# Editing a helical minibinder against excinuclease ABC subunit C

The target was excinuclease ABC subunit C from Cyanophyceae, a protein of nucleotide excision repair. The sequence used may represent a single domain.

Target sequence: MSESIEREAEVILHTLASTSFQDCIALSKEFRELPMTAGIYAVKHRTLGILYIGKTRTLRDRFRGGHKALLWAFIEELKATDIRIAFYPLDFVQWRQLSLELERLIIQAVNPPYNVKIPARD

Starting binder sequence: DKYFDQLDYLKKNPEKYTADELIKKAAKIIKAAMKDFEQKGDPKDEKNEEKEFQRLYSDFLDLLEILEKKKEYEKKKKENQ

This is the structural model for those sequences.
């Protein structure tokens, strides 16, 4: 079980990290390109890499409802066009049973700069 | 509220600024607002802080949309020159 979840976390991390910047979801008012599914996500910068890792029950609503990582990137004068979102959808079982531990393992492996500055709220 | 008035002015007068100027002015206002909300925030009243943050975030998203439109128009203007 623990080795299986670590391998699953590695697969998710690889997906988040290796998704090319142009394939990541651009910032918009409605975030319509994000699905309504649960998932683990990364706020990525074109050249700085992953700025923030989180999990949510509903990917689109997480970013429509307000995400401090996007404001912090803007305040640090990173260009909004250099910030995009990568995600890995989770099904109901993964969300309910695994999401907390998957998120923890991935954050620990990446240590994104904004996760230290912004308390996780999911 | 002065922060929201300032952001509203930028949203209603985007033609007075280049895209770069708008970005810098908006970032300065948002940074000041977030600093004030965090310093003045009552830990017992996190719902009020969250609502002010959501309002600020909504203005931020509006400005992003405006900036995207300005960049498109600036690109077309250069292509026509």
């Amino acid at each position: 079980m623990s080795e299986s979840i670590e391998r699953e976390a590695e697969v998710i991390l690889h997906t988040l990290a290796s998704t090319s910047f142009q394939d990541c979801i651009a910032l918009s008012k409605e975030f319509r390109e994000l699905p309504m599914t649960a998932g683990i996500y990364a706020v990525k910068h074109r050249t700085l890499g992953i700025l923030y890792i989180g999990k949510t029950r509903t990917l689109r609503d997480r970013f429509r409802g307000g995400h401090k990582a996007l404001l912090w990137a803007f305040i640090e004068e990173l260009k909004a066009t250099d910030i995009r979102i990568a995600f890995y959808p989770l099904d109901f079982v993964q969300w309910r049973q695994l999401s907390l531990e998957l998120e923890r393992l991935i954050i620990q492996a990446v240590n994104p700069p904004y996760n230290v500055k912004i308390p996780a709220r999911d | 509220d002065k922060y929201f008035d300032q952001l509203d002015y930028l949203k209603k007068n985007p033609e007075k600024y280049t895209a770069d100027e708008l970005i810098k002015k908006a970032a300065k206002i948002i940074k000041a607002a977030m600093k004030d909300f965090e310093q003045k925030g009552d830990p017992k009243d996190e719902k009020n802080e969250e609502k002010e943050f959501q309002r600020l975030y909504s203005d931020f998203l509006d400005l992003l949309e405006i900036l995207e439109k300005k960049k498109e128009y600036e690109k077309k203007k250069k292509e026509n020159q």

The site centered on a hydrophobic helical surface formed by target L70, L71, F74 and I75, together with the preceding stretch from F63 to K68 and the loop residues K29 and A80. The 81-residue binder met it with helices 2 and 3. All structures and binding outcomes here were predictions, with no experimental measurements behind them.

## 1. M34->R and K71->G

Binder M34, in helix 2, rested against target L71 and I75, while binder K71, in helix 3, had no lasting contact. The predicted affinity flag for this pair was DOWN, by a wide margin against the starting design.

The variant could not be placed reliably on the target. Arginine probably suited the two aliphatic target side chains poorly, and glycine may also have destabilized helix 3.

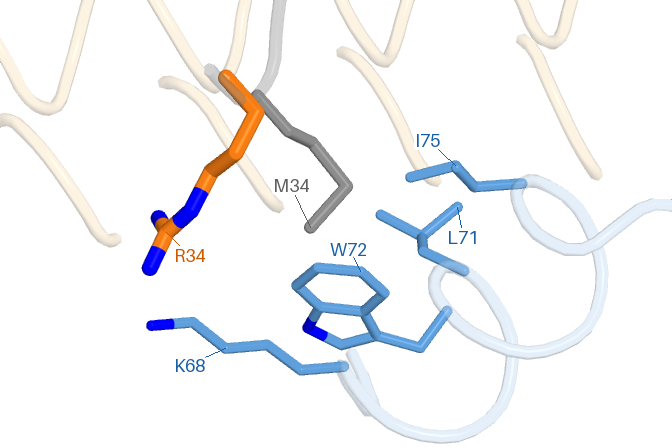
M34->R near target K68, L71, W72 and I75, with the variant overlaid on the earlier pose (old side chain gray, new one orange, target residues blue). Each close-up shows one of several predicted models, with close polar atoms joined by dashes; the text follows the consensus of the predictions, so the two can differ.

## 2. K31->V and L61->R

Binder K31, in helix 2, lay against target I75, and binder L61, in helix 3, against target K29. The two edits were expected to weaken the complex severely.

No dependable binding geometry emerged. Arginine would have brought a positive charge beside the target lysine, while the short, branched valine may have lacked the reach of the side chain it replaced.

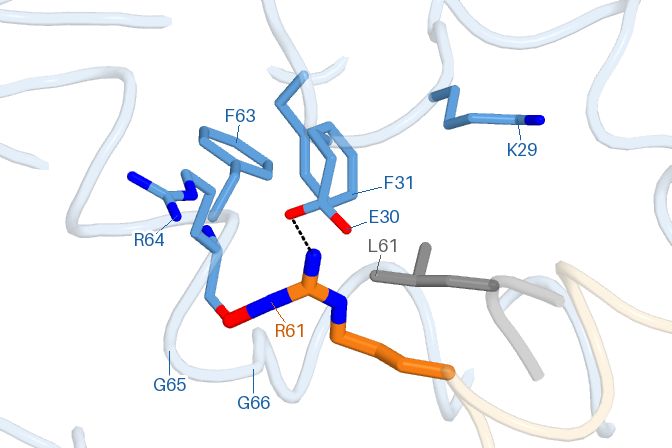
L61->R with target K29, E30, F31 and F63 through G66.

## 3. Y57->L and L61->Q

In helix 3, binder Y57 hydrogen-bonded to the backbone of target F63 and contacted G66, H67 and L71. Binder L61 touched target K29. For this variant, expected binding was far weaker than that of the best design so far.

Its position on the target was uncertain. Leucine had neither the flat ring nor the hydrogen-bonding group of tyrosine, a plausible cost, though the more polar residue at binder position 61 could have contributed.

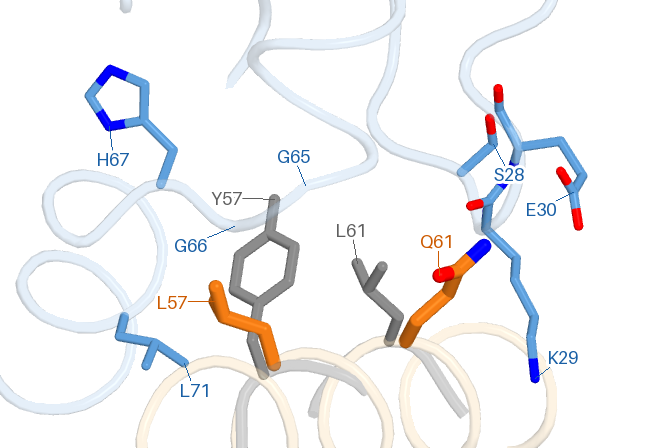
Y57->L and L61->Q, overlaid on the earlier pose, near target K29, G66, H67 and L71.

## 4. F53->L and Y57->H

Binder F53 covered target G66, H67, K68 and L71, one helical turn from binder Y57 and its bond to the target F63 backbone. The modelled effect of editing both was to weaken binding.

The complex again had no well-defined arrangement. Both replacements were smaller and probably covered less of the loop around target G66, where the absence of a side chain lets a broad ring approach closely.

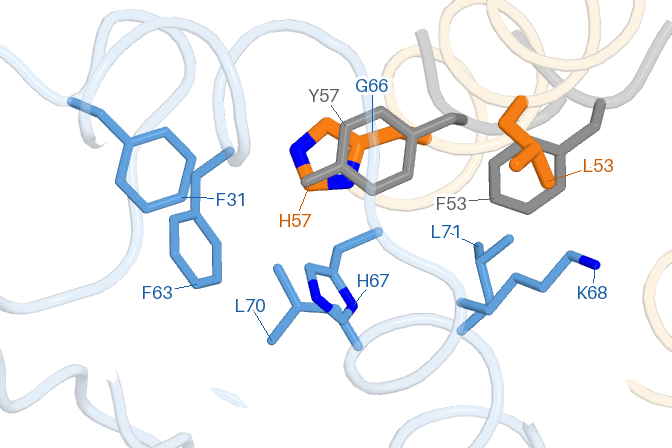
Y57->H and F53->L with target F63, G66, H67, K68 and L71.

## 5. M34->E and E65->G

Binder M34 contacted target L71 and I75, whereas binder E65, in helix 3, only grazed target K29. Computed affinity declined sharply for this variant.

There was no trustworthy pose to inspect. Both charge signs had now fared badly at binder position 34, suggesting a need for a nonpolar side chain. Each had come with a glycine in helix 3, however, so helix disruption remained another explanation.

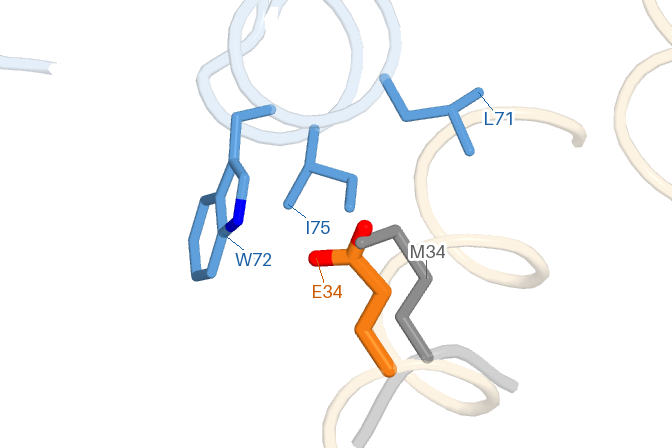
M34->E, overlaid on the earlier pose, beside target L71, W72 and I75.

## 6. Y57->R and K71->L

Binder Y57 bonded to the target F63 backbone and lay against G66, H67 and L71, while binder K71 had no regular partner. The predicted affinity flag read DOWN, and the drop was large.

The variant did not settle into a convincing pose. Arginine can donate hydrogen bonds, but its flexible, charged side chain probably made a poor substitute for an aromatic ring, particularly near target R64 and K68.

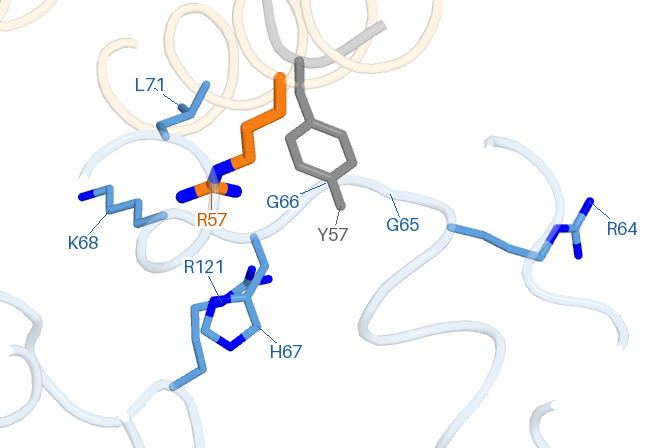
Y57->R with target R64 through K68, L71 and R121.

## 7. Y57->N and D62->W

These edits replaced binder Y57, beside the target G66 loop, and binder D62, which formed a salt bridge from helix 3 to target K29. Together they were expected to leave the complex much weaker.

No reliable contacts could be assigned. Asparagine was probably too short to fill the space left by tyrosine, and tryptophan could not form a salt bridge. Either loss might have accounted for the result.

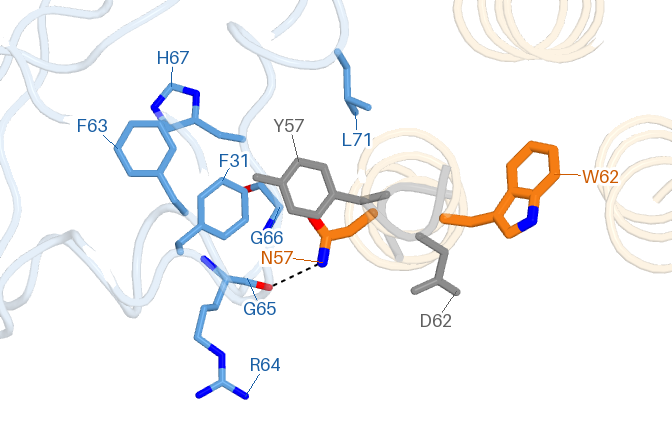
Y57->N and D62->W with target F31, F63 through H67, and L71.

## 8. Q54->D and D62->R

In helix 3, binder Q54 brushed target G65, and binder D62 paired with target K29. Binding was predicted to be far weaker than for the best design so far, still the starting sequence.

The binding mode was unresolved. Reversing the charge at binder position 62 likely turned attraction to the lysine into repulsion, although a cost from the new aspartate could not be excluded.

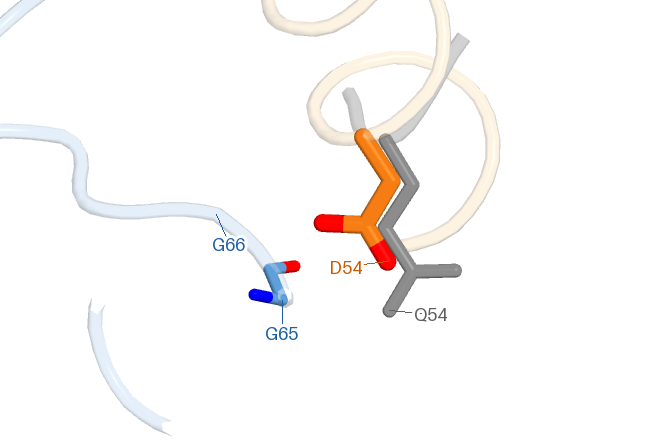
Q54->D, overlaid on the earlier pose, near target G65 and G66.

## 9. A27->R and I30->F

In helix 2, binder A27 touched target F74, and binder I30 touched target F74 and I75. The modelled effect was to strengthen binding greatly, and both edits were carried forward.

Binder R27 lay along target F74 and E77 and hydrogen-bonded to the F74 backbone. Binder F30 spanned target L71, F74 and I75. Elsewhere, binder M34 reached target K68 and binder S58 bonded to target K29, while binder Y57 lost contact with target L71. Fuller coverage of the hydrophobic patch and a polar anchor at its edge probably helped, though the two contributions could not be separated.

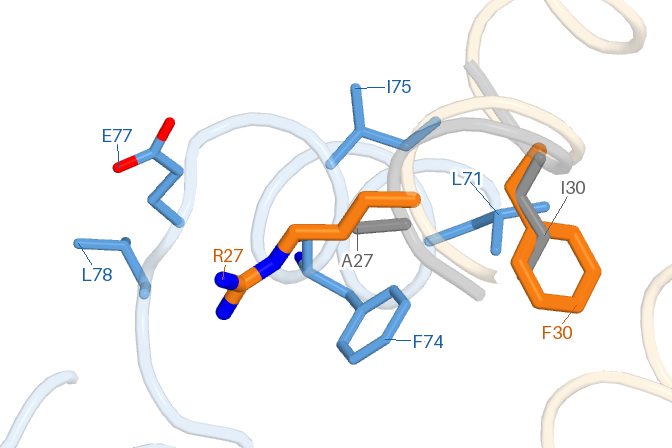
I30->F and A27->R with target L71, F74, I75, E77 and L78.

## 10. F30->M and D62->N

The newly introduced binder F30 covered target L71, F74 and I75, and binder D62 still paired with target K29. Predicted affinity fell steeply relative to variant 9.

Binder M30 retained only target I75, and binder N62 had no stable partner. The hydrogen bonds from binder Y57 and S58 also disappeared. New contacts, from binder R27 to target I75 and binder E38 to target K117, apparently could not offset the loss of both ring and charge.

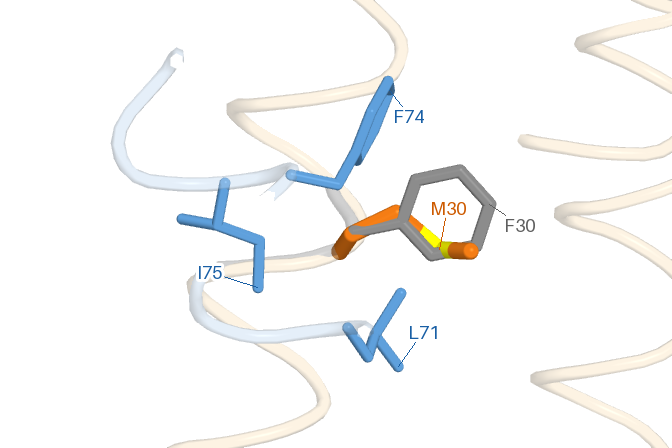
F30->M near target L71, F74 and I75, with the old binder overlaid on the new pose.

## 11. Y57->W and K71->E

In the best design so far, binder Y57 bonded to the target F63 backbone and touched F63, G66, H67 and L70. Binder K71 made no persistent contact. The predicted affinity flag was UP, and both edits were kept.

Binder W57 preserved those interactions and added target F31 and L71, while binder F60 lost target L70. Unlike the earlier replacements, tryptophan offered a larger aromatic surface along with a hydrogen-bond donor, a plausible source of the gain. Binder E71 found no regular partner, but a longer-range charge effect remained possible.

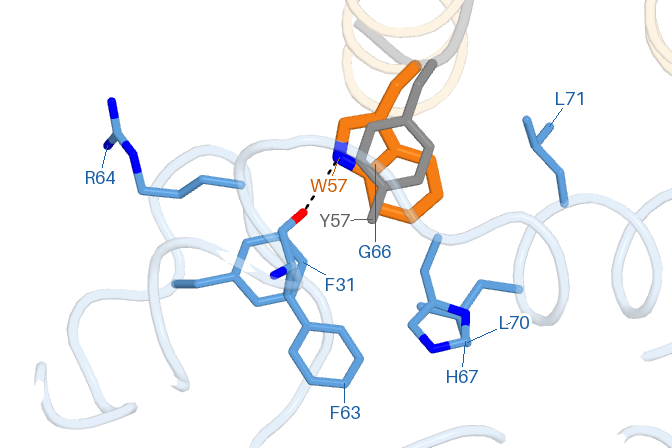
Y57->W with target F31, F63, G66, H67, L70 and L71.

## 12. E49->Y and Q54->K

In helix 3, binder E49 had no consistent contact, and binder Q54 now rested against target G65. The pair was expected to strengthen the complex, and this variant became the best design so far.

Binder Y49 hydrogen-bonded to target K68, whereas binder K54 only skimmed target R64 and G65. The bond from binder S58 to target K29 was lost. Tyrosine may have usefully extended the interface, but neither edit was tested alone.

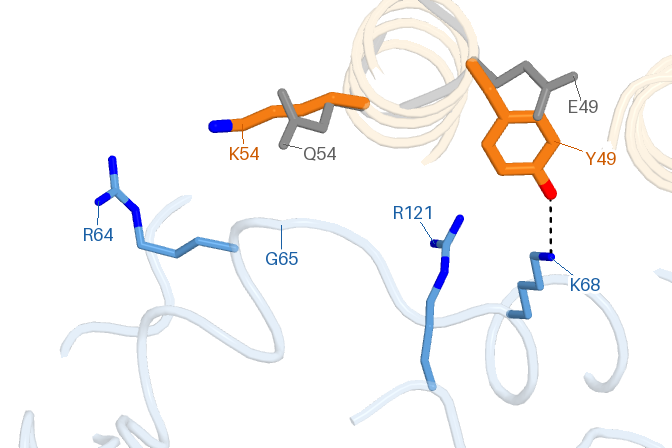
Q54->K and E49->Y with target R64, G65, K68 and R121.

## 13. R27->V and D62->W

By this stage, binder R27 lay against target F74 and E77 and bonded to the backbones of F74, E77 and L78. Binder D62 held its salt bridge to target K29. Expected binding was much weaker than that of variant 12.

Binder V27 touched only target F74, binder W62 made no lasting contact, and binder F30 lost target L71 and I75. A new salt bridge from binder K31 to target E77 apparently did not compensate. Removing polar anchors from both helices probably loosened the hydrophobic packing.

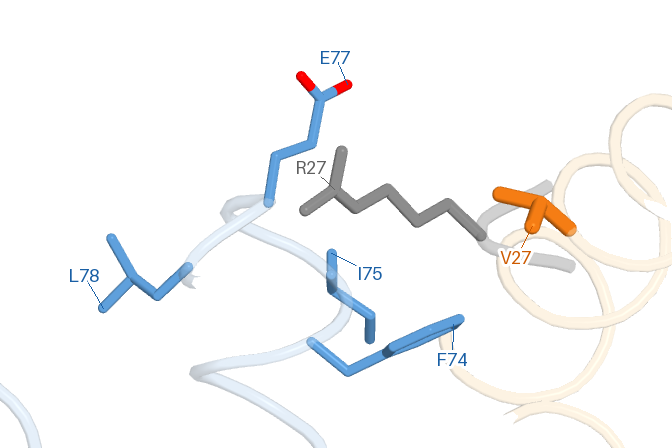
R27->V with target F74, I75, E77 and L78.

## 14. L56->W and D62->M

Binder L56, in helix 3, made only glancing contact with target L71, and binder D62 paired with target K29. The computed effect was to weaken binding substantially.

Neither new side chain engaged the target consistently. Binder R27 lost its bonds to target E77 and L78, and binder A26 left target F74, although binder F53 gained target H67. The variant seemed to have traded a salt bridge for hydrophobic bulk with nothing to rest against.

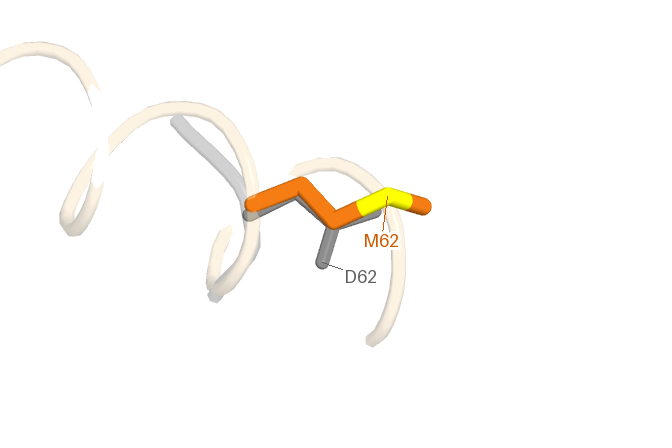
D62->M, with the old binder overlaid on the new pose and no target residue close enough to draw.

## 15. L61->F and L67->G

In helix 3, binder L61 contacted target K29 and F31, and binder L67 contacted target F74. Predicted affinity declined heavily.

Binder F61 kept the old contacts and added target L27 and S28. However, binder G67 no longer reached target F74, binder R27 lost its bonds to target E77 and L78, and binder F30 lost target L71. Glycine may have cost both packing and helix stability, or the larger ring may have shifted the binder. More contacts at one position did not ensure a better design.

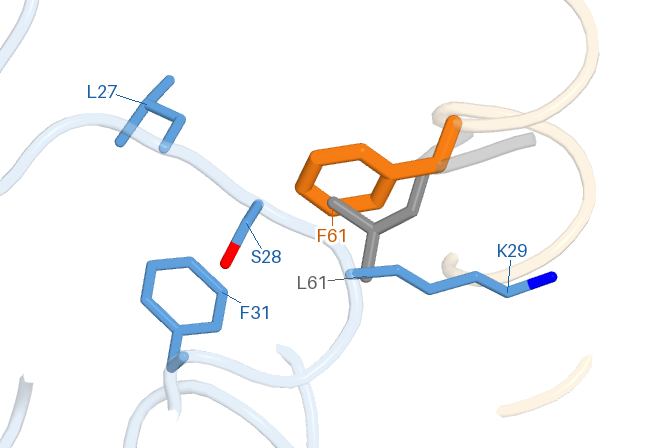
L61->F with target L27, S28, K29 and F31.

## 16. I23->E and F30->I

In helix 2, binder I23 touched target F74. Binder F30, here returned to its starting identity, had covered target L71, F74 and I75. The predicted affinity flag was DOWN against the best design so far.

Binder E23 kept target F74 and formed a salt bridge with K79, but binder I30 did not reach target L71. Binder R27 lost its bonds to target E77 and L78, and binder M34 lost target K68. These losses probably outweighed the salt bridge and the added bonds from binder S58 to target K29.

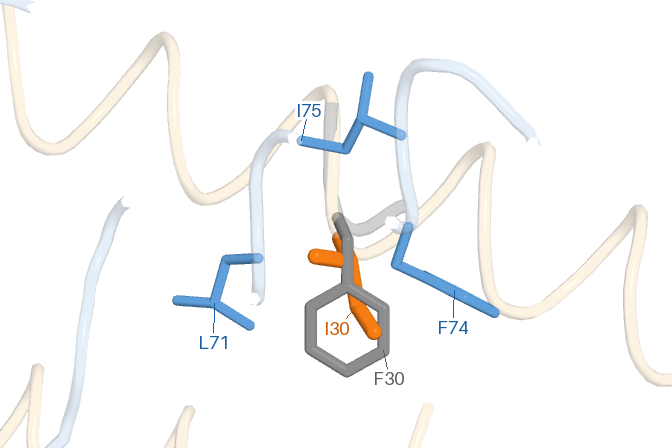
F30->I with target L71, F74 and I75.

## Final design

Variant 12 was the best overall, with far stronger predicted binding than the start and a confidently modelled interface. It carried A27->R, I30->F, E49->Y, Q54->K, Y57->W and K71->E.

Final binder sequence: DKYFDQLDYLKKNPEKYTADELIKKARKIFKAAMKDFEQKGDPKDEKNYEKEFKRLWSDFLDLLEILEKKEEYEKKKKENQ

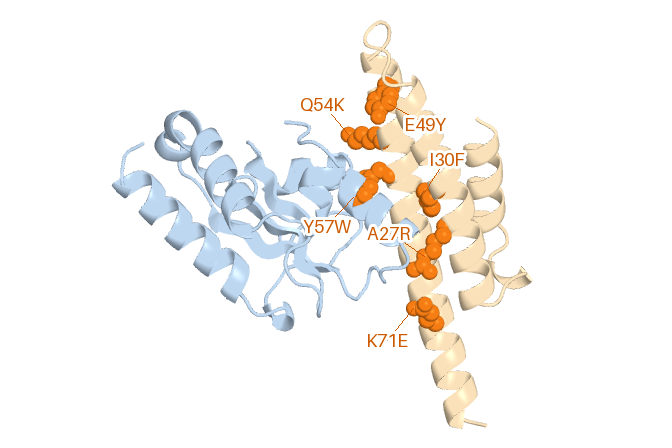
The final complex, with the target pale blue, the binder pale orange and side chains that differ from the start as orange spheres.

## What this target wants from a binder

Because all edits came in pairs, preferences at single positions remained inferences. The predictions favored broad nonpolar coverage of target L71, F74 and I75, supplied by an aromatic ring at binder position 30 and supported by binder M34, F60, L64 and L67. Around target G66, they favored large rings at binder positions 53 and 57, with tryptophan at 57 also bonding to the target F63 backbone.

At the edges, the favored binder had arginine at 27 to reach the backbone of target F74, E77 and L78, tyrosine at 49 for target K68, and aspartate at 62 for target K29. Every variant that removed this aspartate was predicted to bind far more weakly.

The predictions argued against a charge at binder position 34, smaller or nonaromatic residues at 30, 53 and 57, and a short side chain at 27. They also favored keeping leucine at binder position 61 and avoiding new glycines in helix 3.